The target here was a carrier domain-containing protein from Pseudonocardiaceae, possibly one domain of a longer protein. Carrier domains typically hold their cargo on a cofactor attached to a conserved serine.

Target sequence: MSDNNLAAKVDLTLVDEVEEMVRNTAQLICAEQPDVPEPQSLMDLDSFSMVQILLELENTTGMQLLERFENFREGETFRDLAAFVVTLAAEDDAAAAAGEQPDTPAGAQDPARN

The site was a mostly greasy helical face with acidic residues around it. Target F48, V51 and L55 lay along one helix with E58 near its end, L66 and E67 sat on another helix, and the loop D44-L45-D46 led into S47. The binder was an antibody Fv, numbered sequentially along each chain.

Starting heavy and light chains: VH: QVQLQHSGGGLEQPGGSLRISCAASGFTIRNSVMSWVRQAPGKGLQWVSTIIVRINTIHYADSVRGRFTVSRDTSKNMVYLQMNSLRVEDTALYYCVKNEHGSFFWGQGTLVTVSS VL: DIQMTQSPATLSVSPGETVTLSCRASQSISRFLAWYRHKAGQAPMILVSGASSRASGAPARFSGSGYGTEFTLTITSLQSEDFAVYYCLQYLEFNITFGQGTKVEVK

Here is the predicted structure of the unmutated complex.
Amino acid sequence: MSDNNLAAKVDLTLVDEVEEMVRNTAQLICAEQPDVPEPQSLMDLDSFSMVQILLELENTTGMQLLERFENFREGETFRDLAAFVVTLAAEDDAAAAAGEQPDTPAGAQDPARN
Amino acid sequence: QVQLQHSGGGLEQPGGSLRISCAASGFTIRNSVMSWVRQAPGKGLQWVSTIIVRINTIHYADSVRGRFTVSRDTSKNMVYLQMNSLRVEDTALYYCVKNEHGSFFWGQGTLVTVSS
Amino acid sequence: DIQMTQSPATLSVSPGETVTLSCRASQSISRFLAWYRHKAGQAPMILVSGASSRASGAPARFSGSGYGTEFTLTITSLQSEDFAVYYCLQYLEFNITFGQGTKVEVK
């Protein structure tokens, strides 16, 4: 994606815009896989595709999403994921306004336990 | 070209420990999902663990949880499997694999033998 | 964990025959099913992914079908290299699970 396209940033406060970004990202990732149909919901995705989608969303938004995805509860739709992203973006904005580093779950996660 | 080189296999007694290593070349493991899969003599393939390398999130099979630990060193492009409290049933050929939607790139594996 | 059950455990067949192997999942895995051929002394070879998509490099005699909980692999005109063990696996979740295998052997 060219630098000009990246400069046309998605408004992370608007769930409709974020949903379109999520849907387009999922479609792109699945189009790279032979015989995988266009996804209509998160239920059409395997766990490995979800990781790729989250990584691509991080590239697009500059957010950290992959580690925080474990907090995503039983969403089924692209809008559910979009709402989650909007929530996380608001938390990041609030942390930045308070002078904190956004994003680090303070010692709450131990990946070696899983 | 993707290559996965295994090392560290061998013979150990029940209750002992062993570490096996997987050196990746031809790709960078940082944004990869990697797995360990094993096959005991005369048995089928059995999944052991999966690591989402960048965030160090690791899933384990129930049969190894609490005894095996996966780790990675992204600067050396390495994934490790530390096996503690070894049991005879852990005897197997262990494969390090790169996952792409169930399409695995497999190394040649390394044999771990646990016997008294 | 999602359990994968293969049948039959063993097939005794002659070269040139056509066989169908079955794989059942304990819950729906949609299309996220792969088939592998495993010959002794070699790494497993992927044949099919996405239930029906033949892998690059897999011979045209292999075809897969199924959705949800019931899946099949069909091998037409068995060749000498096809006398091996075949595995299905689900990759819907990171907790990947394999079937116990079907051994295809010479009659």
């Amino acid at each position: 994606m060219s630098d000009n396209n990246l400069a046309a940033k998605v408004d992370l406060t608007l769930v409709d815009e974020v949903e379109e970004m999520v849907r387009n990202t999922a479609q792109l990732i699945c189009a790279e896989q032979p015989d995988v149909p266009e996804p209509q919901s998160l239920m059409d995705l395997d766990s490995f595709s979800m990781v790729q989608i989250l990584l691509e969303l991080e590239n697009t938004t500059g957010m950290q999403l992959l580690e925080r995805f474990e907090n995503f509860r039983e969403g089924e739709t692209f809008r559910d994921l979009a709402a989650f992203v909007v929530t996380l973006a608001a938390e990041d904005d609030a942390a930045a306004a308070a002078g904190e580093q956004p994003d680090t779950p303070a010692g709450a996660q131990d990946p070696a336990r899983n | 070209q993707v290559q996965l080189q295994h090392s560290g296999g061998g013979l150990e007694q029940p209750g002992g420990s062993l570490r096996i290593s997987c050196a990746a070349s031809g790709f960078t493991i940082r944004n990869s999902v990697m797995s360990w899969v094993r096959q005991a003599p005369g048995k089928g393939l059995q999944w052991v663990s999966t690591i989402i390398v960048r965030i160090n999130t690791i899933h384990y099979a129930d049969s190894v949880r609490g005894r095996f630990t996966v780790s990675r060193d992204t600067s050396k492009n390495m994934v490790y499997l530390q096996m503690n409290s070894l049991r005879v049933e852990d005897t197997a050929l262990y494969y390090c694999v790169k996952n792409e939607h169930g399409s695995f790139f497999w190394g040649q594996g390394t044999l771990v033998t646990v016997s008294s | 964990d999602i359990q994968m059950t293969q049948s039959p455990a063993t097939l005794s067949v002659s070269p040139g025959e056509t066989v169908t192997l079955s794989c059942r999942a304990s819950q729906s895995i949609s299309r996220f099913l792969a088939w592998y051929r495993h010959k002794a002394g070699q790494a497993p070879m992927i044949l099919v992914s996405g239930a029906s998509s033949r892998a690059s490099g897999a011979p045209a005699r292999f075809s897969g079908s199924g959705y949800g909980t019931e899946f099949t692999l069909t091998i037409t005109s068995l060749q000498s290299e096809d006398f091996a063990v075949y595995y299905c696996l689900q990759y819907l979740e990171f907790n990947i699970t394999f079937g116990q295998g079907t051994k295809v052997e010479v009659k």

In the starting pose, heavy V33 and N99 packed against target F48, heavy R54 paired with E58, heavy I55 covered L66 and E67, and light F94 sat over S47, F48 and V51. Everything said here about structures and outcomes came out of a model; none of it was measured at the bench.

The first round combined two light-chain substitutions, R31->I in CDR-L1 and Y91->N in CDR-L3. The R31 side chain had packed on target P37 and hydrogen-bonded to the backbone of D44, while Y91 had packed on D46 and F48. The double variant was predicted to bind the target far less tightly than the reference, which stayed as it was. The model found no dependable placement for either new residue. Losing a positive charge and an aromatic ring beside an acidic, greasy patch may explain it, but the pair can't be separated.

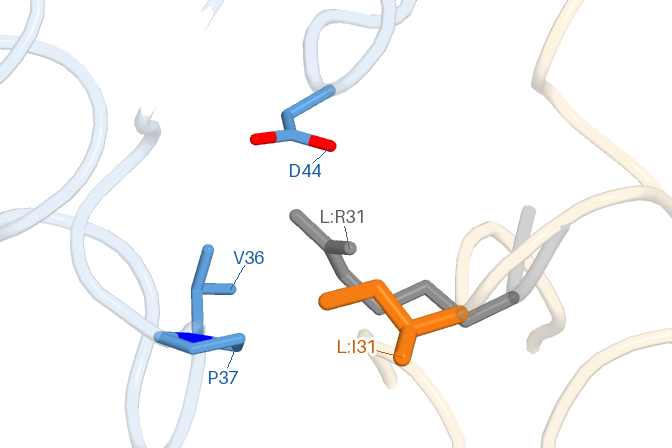
Close-up of light R31->I near target V36, P37 and D44, with the old side chain in gray, the new one in orange and the target in blue. Only one of the repeated predictions is pictured each time, with dashes for its possible hydrogen bonds; only those that persist from model to model count as bonds in the text.

Next came two heavy-chain substitutions together, N56->S in CDR-H2 and H101->D in CDR-H3. N56 had no lasting contact with the target. H101 packed on target Q33, F48 and S49 and hydrogen-bonded to S49 and Q52. So here's the deal with this variant: it was predicted to bind about the same, and the reference was kept. The pose shifted, S56 still touched nothing steadily, and D101 kept only Q33 while sitting near target E32. Two like charges so close probably didn't help, though any cost was not visible in the outcome.

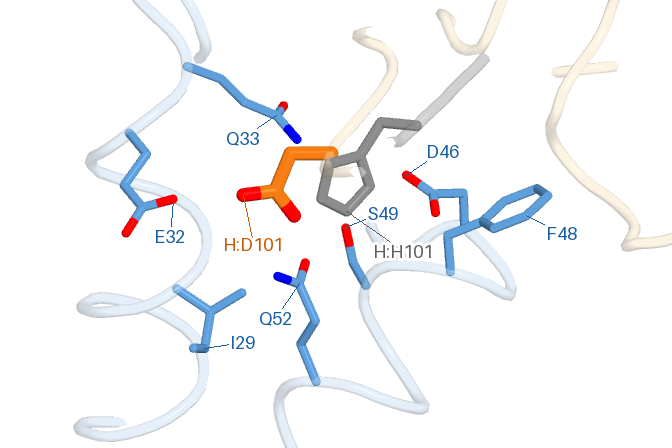
Close-up of heavy H101->D with target I29, E32, Q33, D46, F48, S49 and Q52.

The following round made one substitution in CDR-H3, heavy G102->N. G102 had no steady contact with the target. Predicted affinity following G102->N turned out higher, so N102 was carried forward. N102 made no steady contact either. The pose shifted, and neighboring heavy H101 lost its packing on target Q33. Asparagine is less flexible than glycine, which may have steadied the loop, but the contacts don't show why this helped.

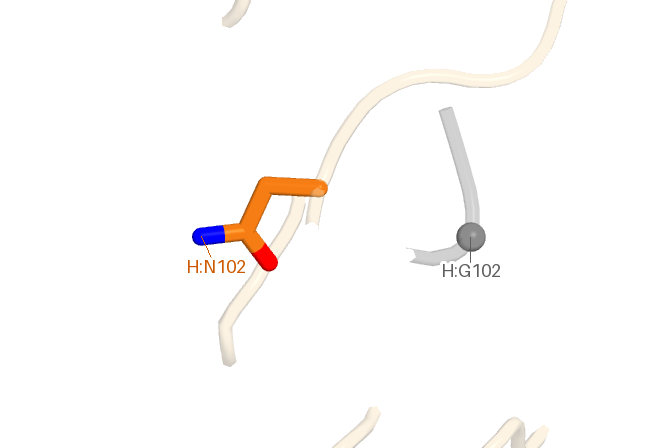
Close-up of heavy G102->N, with the old binder laid onto the new pose and no target residue close enough to be drawn.

Light L92->Q in CDR-L3 was next. L92 held target S47 through backbone hydrogen bonds, not through its side chain. The L92->Q variant was predicted to bind about as tightly as the reference, which didn't change. Q92 kept the same backbone bonds, and heavy R54 picked up a hydrogen bond to target N59. The likely reason for the tie is that the substitution left the backbone's work intact.

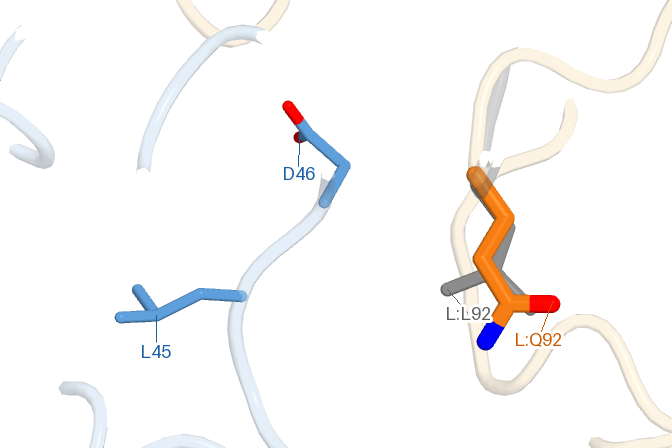
Close-up of light L92->Q with target L45 and D46.

Then heavy V33->L in CDR-H1. By this point V33 was packing on both F48 and V51 of the target. So here's the deal with V33->L: it was predicted to bind worse, and V33 was retained. L33 packed on the same two residues, so the contact list doesn't explain the drop. Leucine is bulkier than valine, and a tight fit there is one possible reason.

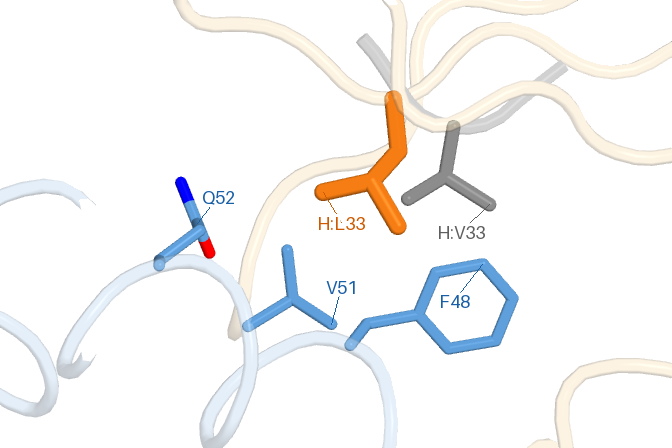
Close-up of heavy V33->L with target F48, V51 and Q52.

Heavy H101 came up again, this time as H101->T. In the current pose its side chain hydrogen-bonded to the backbone of target C30 and to D46 and S49, it packed on C30 and S49, and its own backbone bonded to Q52. Predicted affinity following H101->T turned out essentially unchanged, and the reference held. The smaller T101 kept hydrogen bonds to S49 and Q52 only. Losing that many contacts without a penalty suggests that histidine's were worth little here.

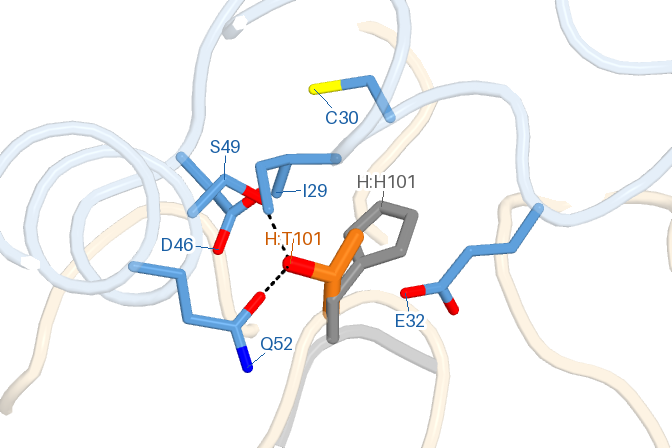
Close-up of heavy H101->T with target I29, C30, E32, D46, S49 and Q52.

Light F94->P in CDR-L3 followed. F94 packed on target S47, F48 and V51. The F94->P variant was predicted to bind far less tightly than the reference, so F94 stayed. No trustworthy pose came back for P94. Proline is smaller, not aromatic, and restricts the backbone, any of which could have hurt.

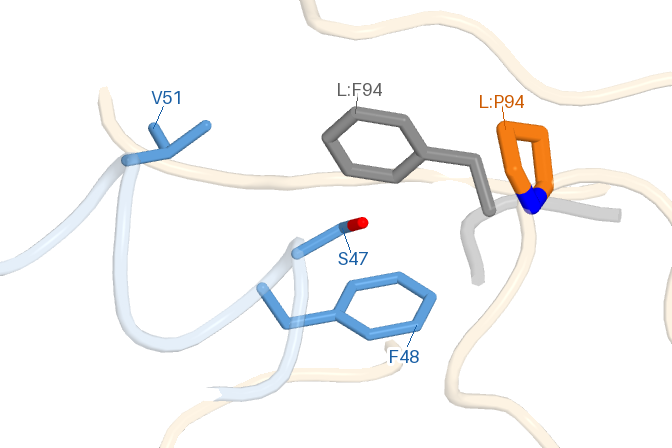
Close-up of light F94->P, with the variant laid onto the earlier design's pose, near target S47, F48 and V51.

Light I96->Y, also in CDR-L3, was the next substitution. I96 packed on target F48. So here's the deal with I96->Y: it was predicted to bind better, and Y96 joined the reference. Oddly, Y96 itself had no steady contact. The pose shifted instead: heavy N31 now packed on target L55, heavy R54 moved its packing from L55 to L66, and heavy H101 exchanged C30 for Q33, while heavy V33 lost V51. The gain may have come through that rearrangement, but the contacts don't settle it.

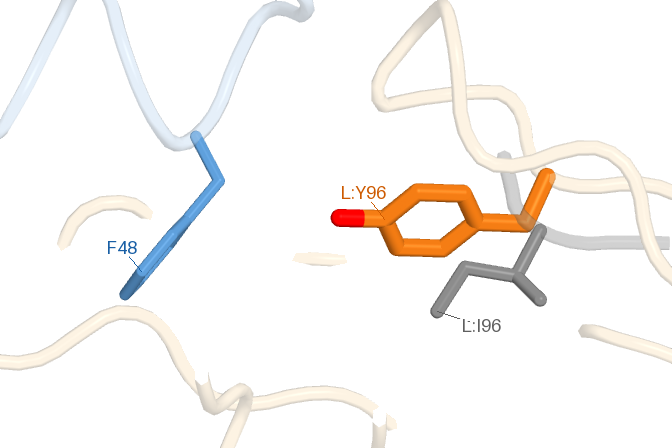
Close-up of light I96->Y with target F48.

On the new reference, light F94->L was tested. F94 still packed on target S47, F48 and V51. Predicted affinity following F94->L turned out far lower, and the substitution was dropped. L94 touched only S47, and heavy R54 lost its packing on L66. Leucine is greasy but has no ring, so here the aromatic side chain seems to matter beyond being hydrophobic.

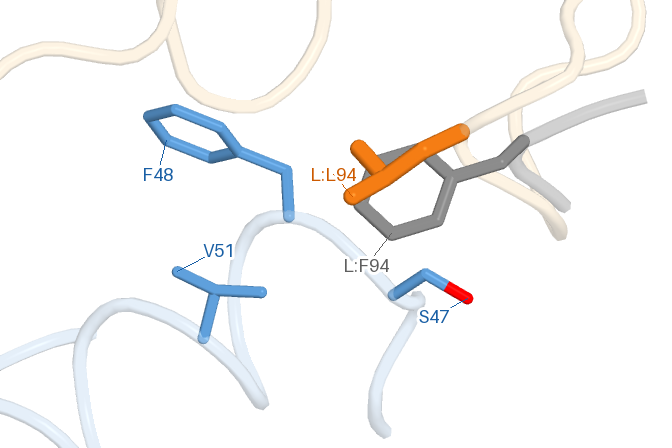
Close-up of light F94->L with target S47, F48 and V51.

Heavy I55->H in CDR-H2 was next. I55 packed on target L66 and E67. The I55->H variant was predicted to bind far less tightly than the reference, and I55 remained. The model couldn't place H55 reliably. A polar ring is probably a poor trade for a greasy side chain against L66.

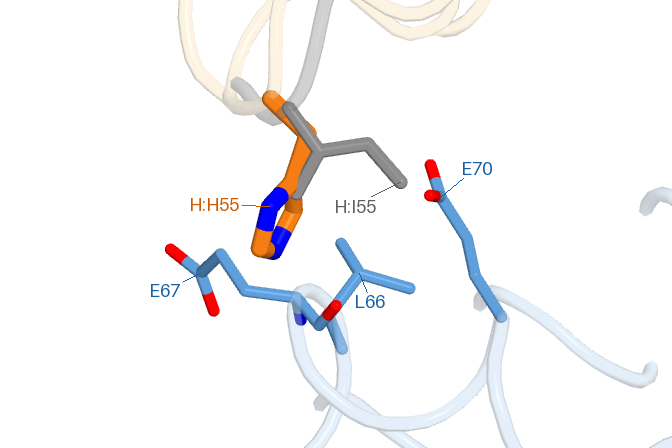
Close-up of heavy I55->H, with the variant laid onto the earlier design's pose, near target L66, E67 and E70.

Light position 96 returned with Y96->R. Y96 had no steady contact with the target. So here's the deal with Y96->R: it was predicted to bind far worse, and Y96 was kept. R96 only grazed target S47 and F48, though heavy H101 gained packing on Q52. Putting a charge beside greasy F48 may be costly, but contacts this slight hardly account for a drop that large.

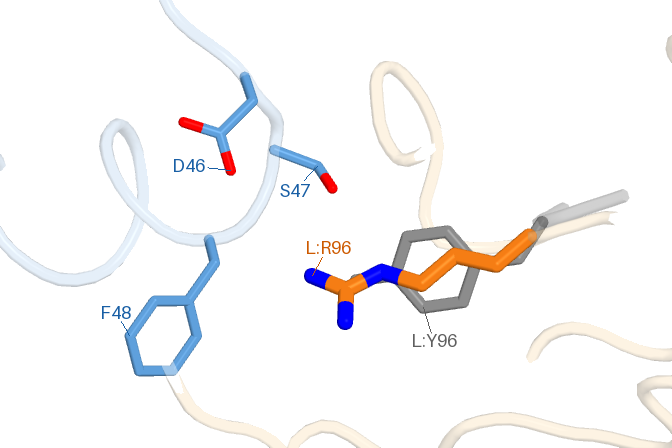
Close-up of light Y96->R, with the old binder laid onto the new pose, near target D46, S47 and F48.

Light F94->I came next, with F94 again covering target S47, F48 and V51. Predicted affinity following F94->I turned out far lower, and the reference stood. The pose shifted, and I94 was left with just a hydrogen bond from its backbone to S47. Heavy R54 lost its salt bridge to E67 and its packing on L66 but regained L55, and heavy N31 lost L55. As with leucine, a greasy side chain without a ring did not replace phenylalanine.

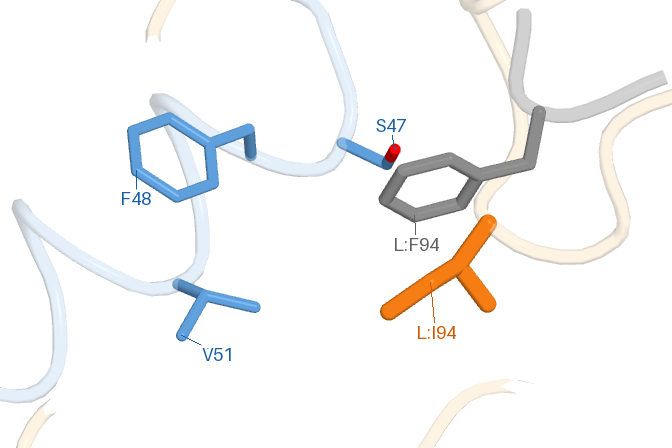
Close-up of light F94->I with target S47, F48 and V51.

Another substitution at heavy 55 followed, I55->N. I55 was packing on target L66 and E67 as before. The I55->N variant was predicted to bind far less tightly than the reference, so isoleucine stayed. Again there was no pose to rely on. Asparagine, like histidine, is polar, which fits the idea that this spot wants a greasy side chain.

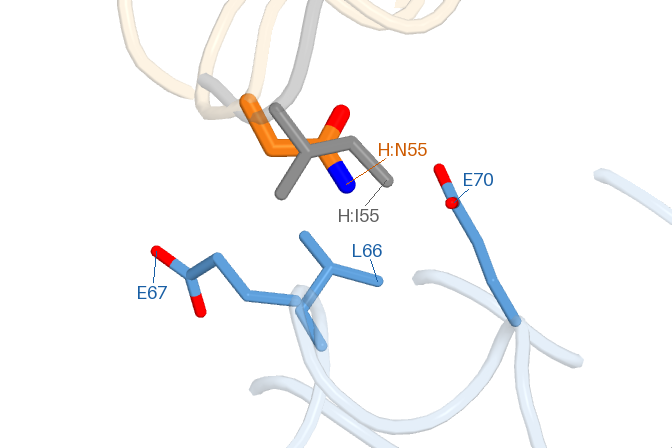
Close-up of heavy I55->N, with the variant laid onto the earlier design's pose, near target L66, E67 and E70.

Heavy N102->G put the starting glycine back at that position. N102 was making only slight contact with target Q33 and P34. So here's the deal with N102->G: it was predicted to bind worse, and N102 was retained. G102 touched nothing steadily; heavy H101 gained a hydrogen bond to D46, but heavy N99 lost its packing on F48. Glycine's extra flexibility may have loosened the loop, in line with the earlier result in the other direction.

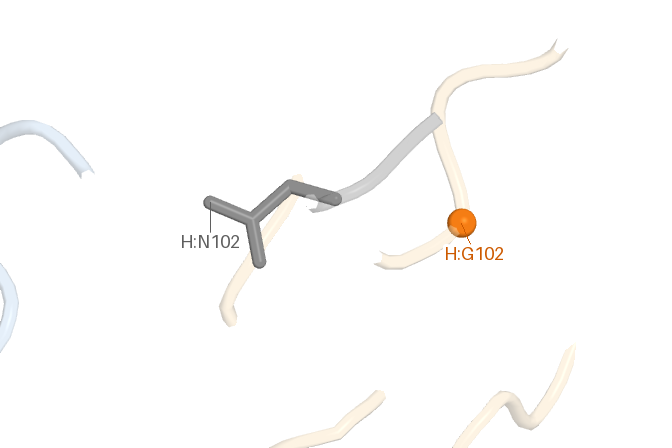
Close-up of heavy N102->G, with the old binder laid onto the new pose and no target residue close enough to be drawn.

Its CDR-H3 neighbor was next, heavy E100->F. E100 only brushed target F48. Predicted affinity following E100->F turned out about the same, and the reference stayed put. F100 merely brushed F48 too. A large change in chemistry probably matters little where the side chain has so little to do with the target.

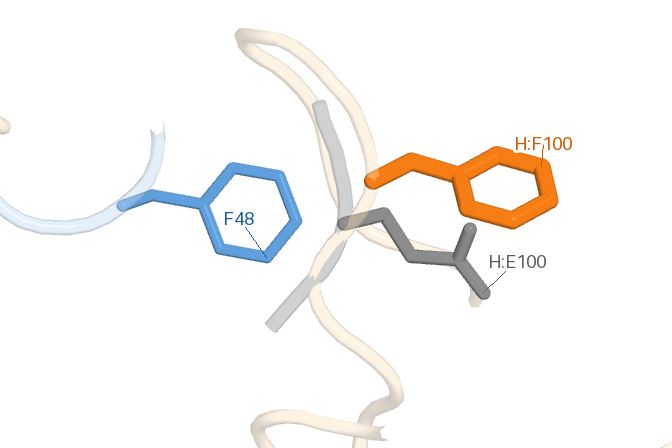
Close-up of heavy E100->F with target F48.

Light F94->V was the next substitution, with F94 still packed on target S47, F48 and V51. The F94->V variant was predicted to bind far less tightly than the reference, and F94 was kept. V94 got no dependable pose. Valine is smaller and has no ring, so the likely reason is the same as for the other replacements here.

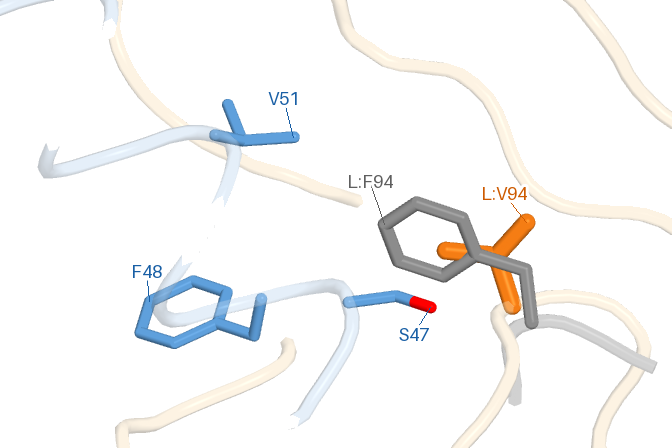
Close-up of light F94->V with target S47, F48 and V51.

Heavy R54->H in CDR-H2 followed. R54 formed salt bridges with target E58 and E67 and packed on L66. So here's the deal with R54->H: it was predicted to bind far worse, and R54 stayed. H54 only skimmed E58, and heavy N31 lost its packing on L55. Histidine is shorter and often uncharged, so it likely couldn't serve both glutamates.

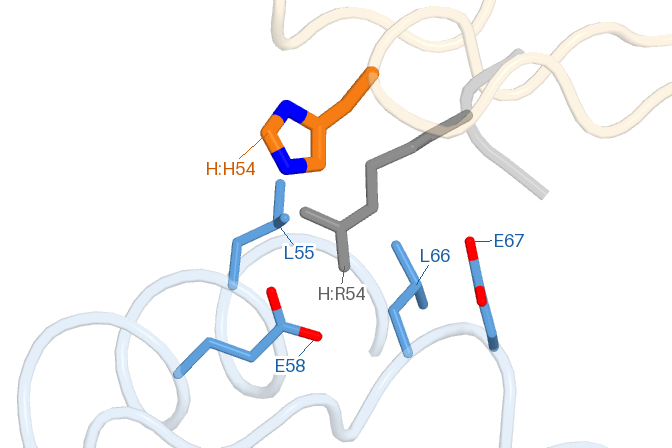
Close-up of heavy R54->H with target L55, E58, L66 and E67.

Another round paired two heavy-chain substitutions, I58->V in CDR-H2 and H101->N in CDR-H3. I58 had no steady contact with the target, while H101 hydrogen-bonded to Q33 and packed on Q33 and F48. Predicted affinity following the pair turned out higher, and both were carried forward. V58 still had no steady contact, and N101 only grazed I29, F48 and Q52. The contacts don't explain the gain, and neither substitution can be credited alone.

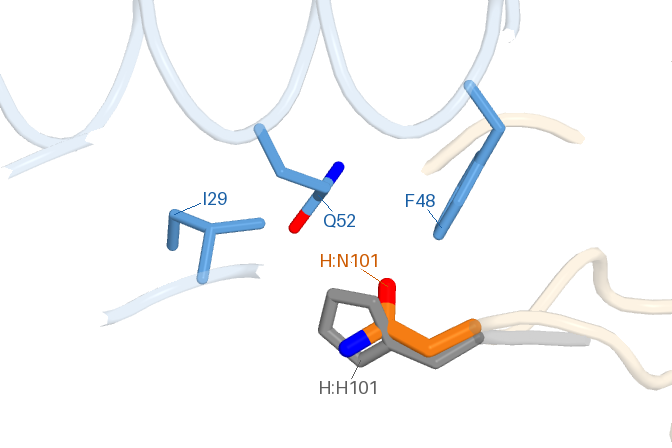
Close-up of heavy H101->N, with the old binder laid onto the new pose, near target I29, F48 and Q52.

That variant was the overall best. It carried heavy I58->V, H101->N and G102->N plus light I96->Y, and was predicted to bind far better than the starting design, with a confidently modelled interface.

Final heavy and light chains: VH: QVQLQHSGGGLEQPGGSLRISCAASGFTIRNSVMSWVRQAPGKGLQWVSTIIVRINTVHYADSVRGRFTVSRDTSKNMVYLQMNSLRVEDTALYYCVKNENNSFFWGQGTLVTVSS VL: DIQMTQSPATLSVSPGETVTLSCRASQSISRFLAWYRHKAGQAPMILVSGASSRASGAPARFSGSGYGTEFTLTITSLQSEDFAVYYCLQYLEFNYTFGQGTKVEVK

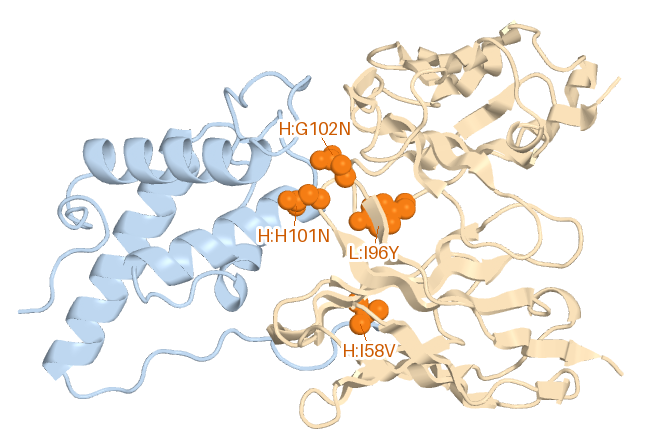
The whole final complex, with the target in pale blue, the binder in pale orange and the side chains that differ from the start as orange spheres.

So what does this target want from a binder? The predictions favor an aromatic ring at light 94, over target S47, F48 and V51: proline, leucine, isoleucine and valine all fell far short. They favor a greasy residue at heavy 55 against L66 and E67, where histidine and asparagine both failed badly. At heavy 54 they favor arginine, long and positively charged, to reach E58 and E67; histidine was a poor substitute. Valine at heavy 33 beat leucine against F48, so extra bulk there is best avoided.

Some positions worked less directly. Asparagine beat glycine at heavy 102 in both directions, and in the final pose it packed on and hydrogen-bonded to target Q33. Tyrosine was favored at light 96 over isoleucine and, by a wide margin, over arginine, even without a steady contact of its own. Light 92 tolerated glutamine, presumably because its backbone does the holding.

Heavy 101 was forgiving: threonine alone changed little, aspartate changed little alongside N56->S, and asparagine came with a gain it shared with I58->V. Heavy 100 was tolerant as well. I'd leave light R31 and Y91 alone, since losing both was very costly, though which one mattered more is unknown. In short, the predictions favor keeping the greasy and aromatic contacts on the helices, keeping the arginine facing the glutamates, and looking for further gains in the CDR-H3 loop and at the edges of the interface.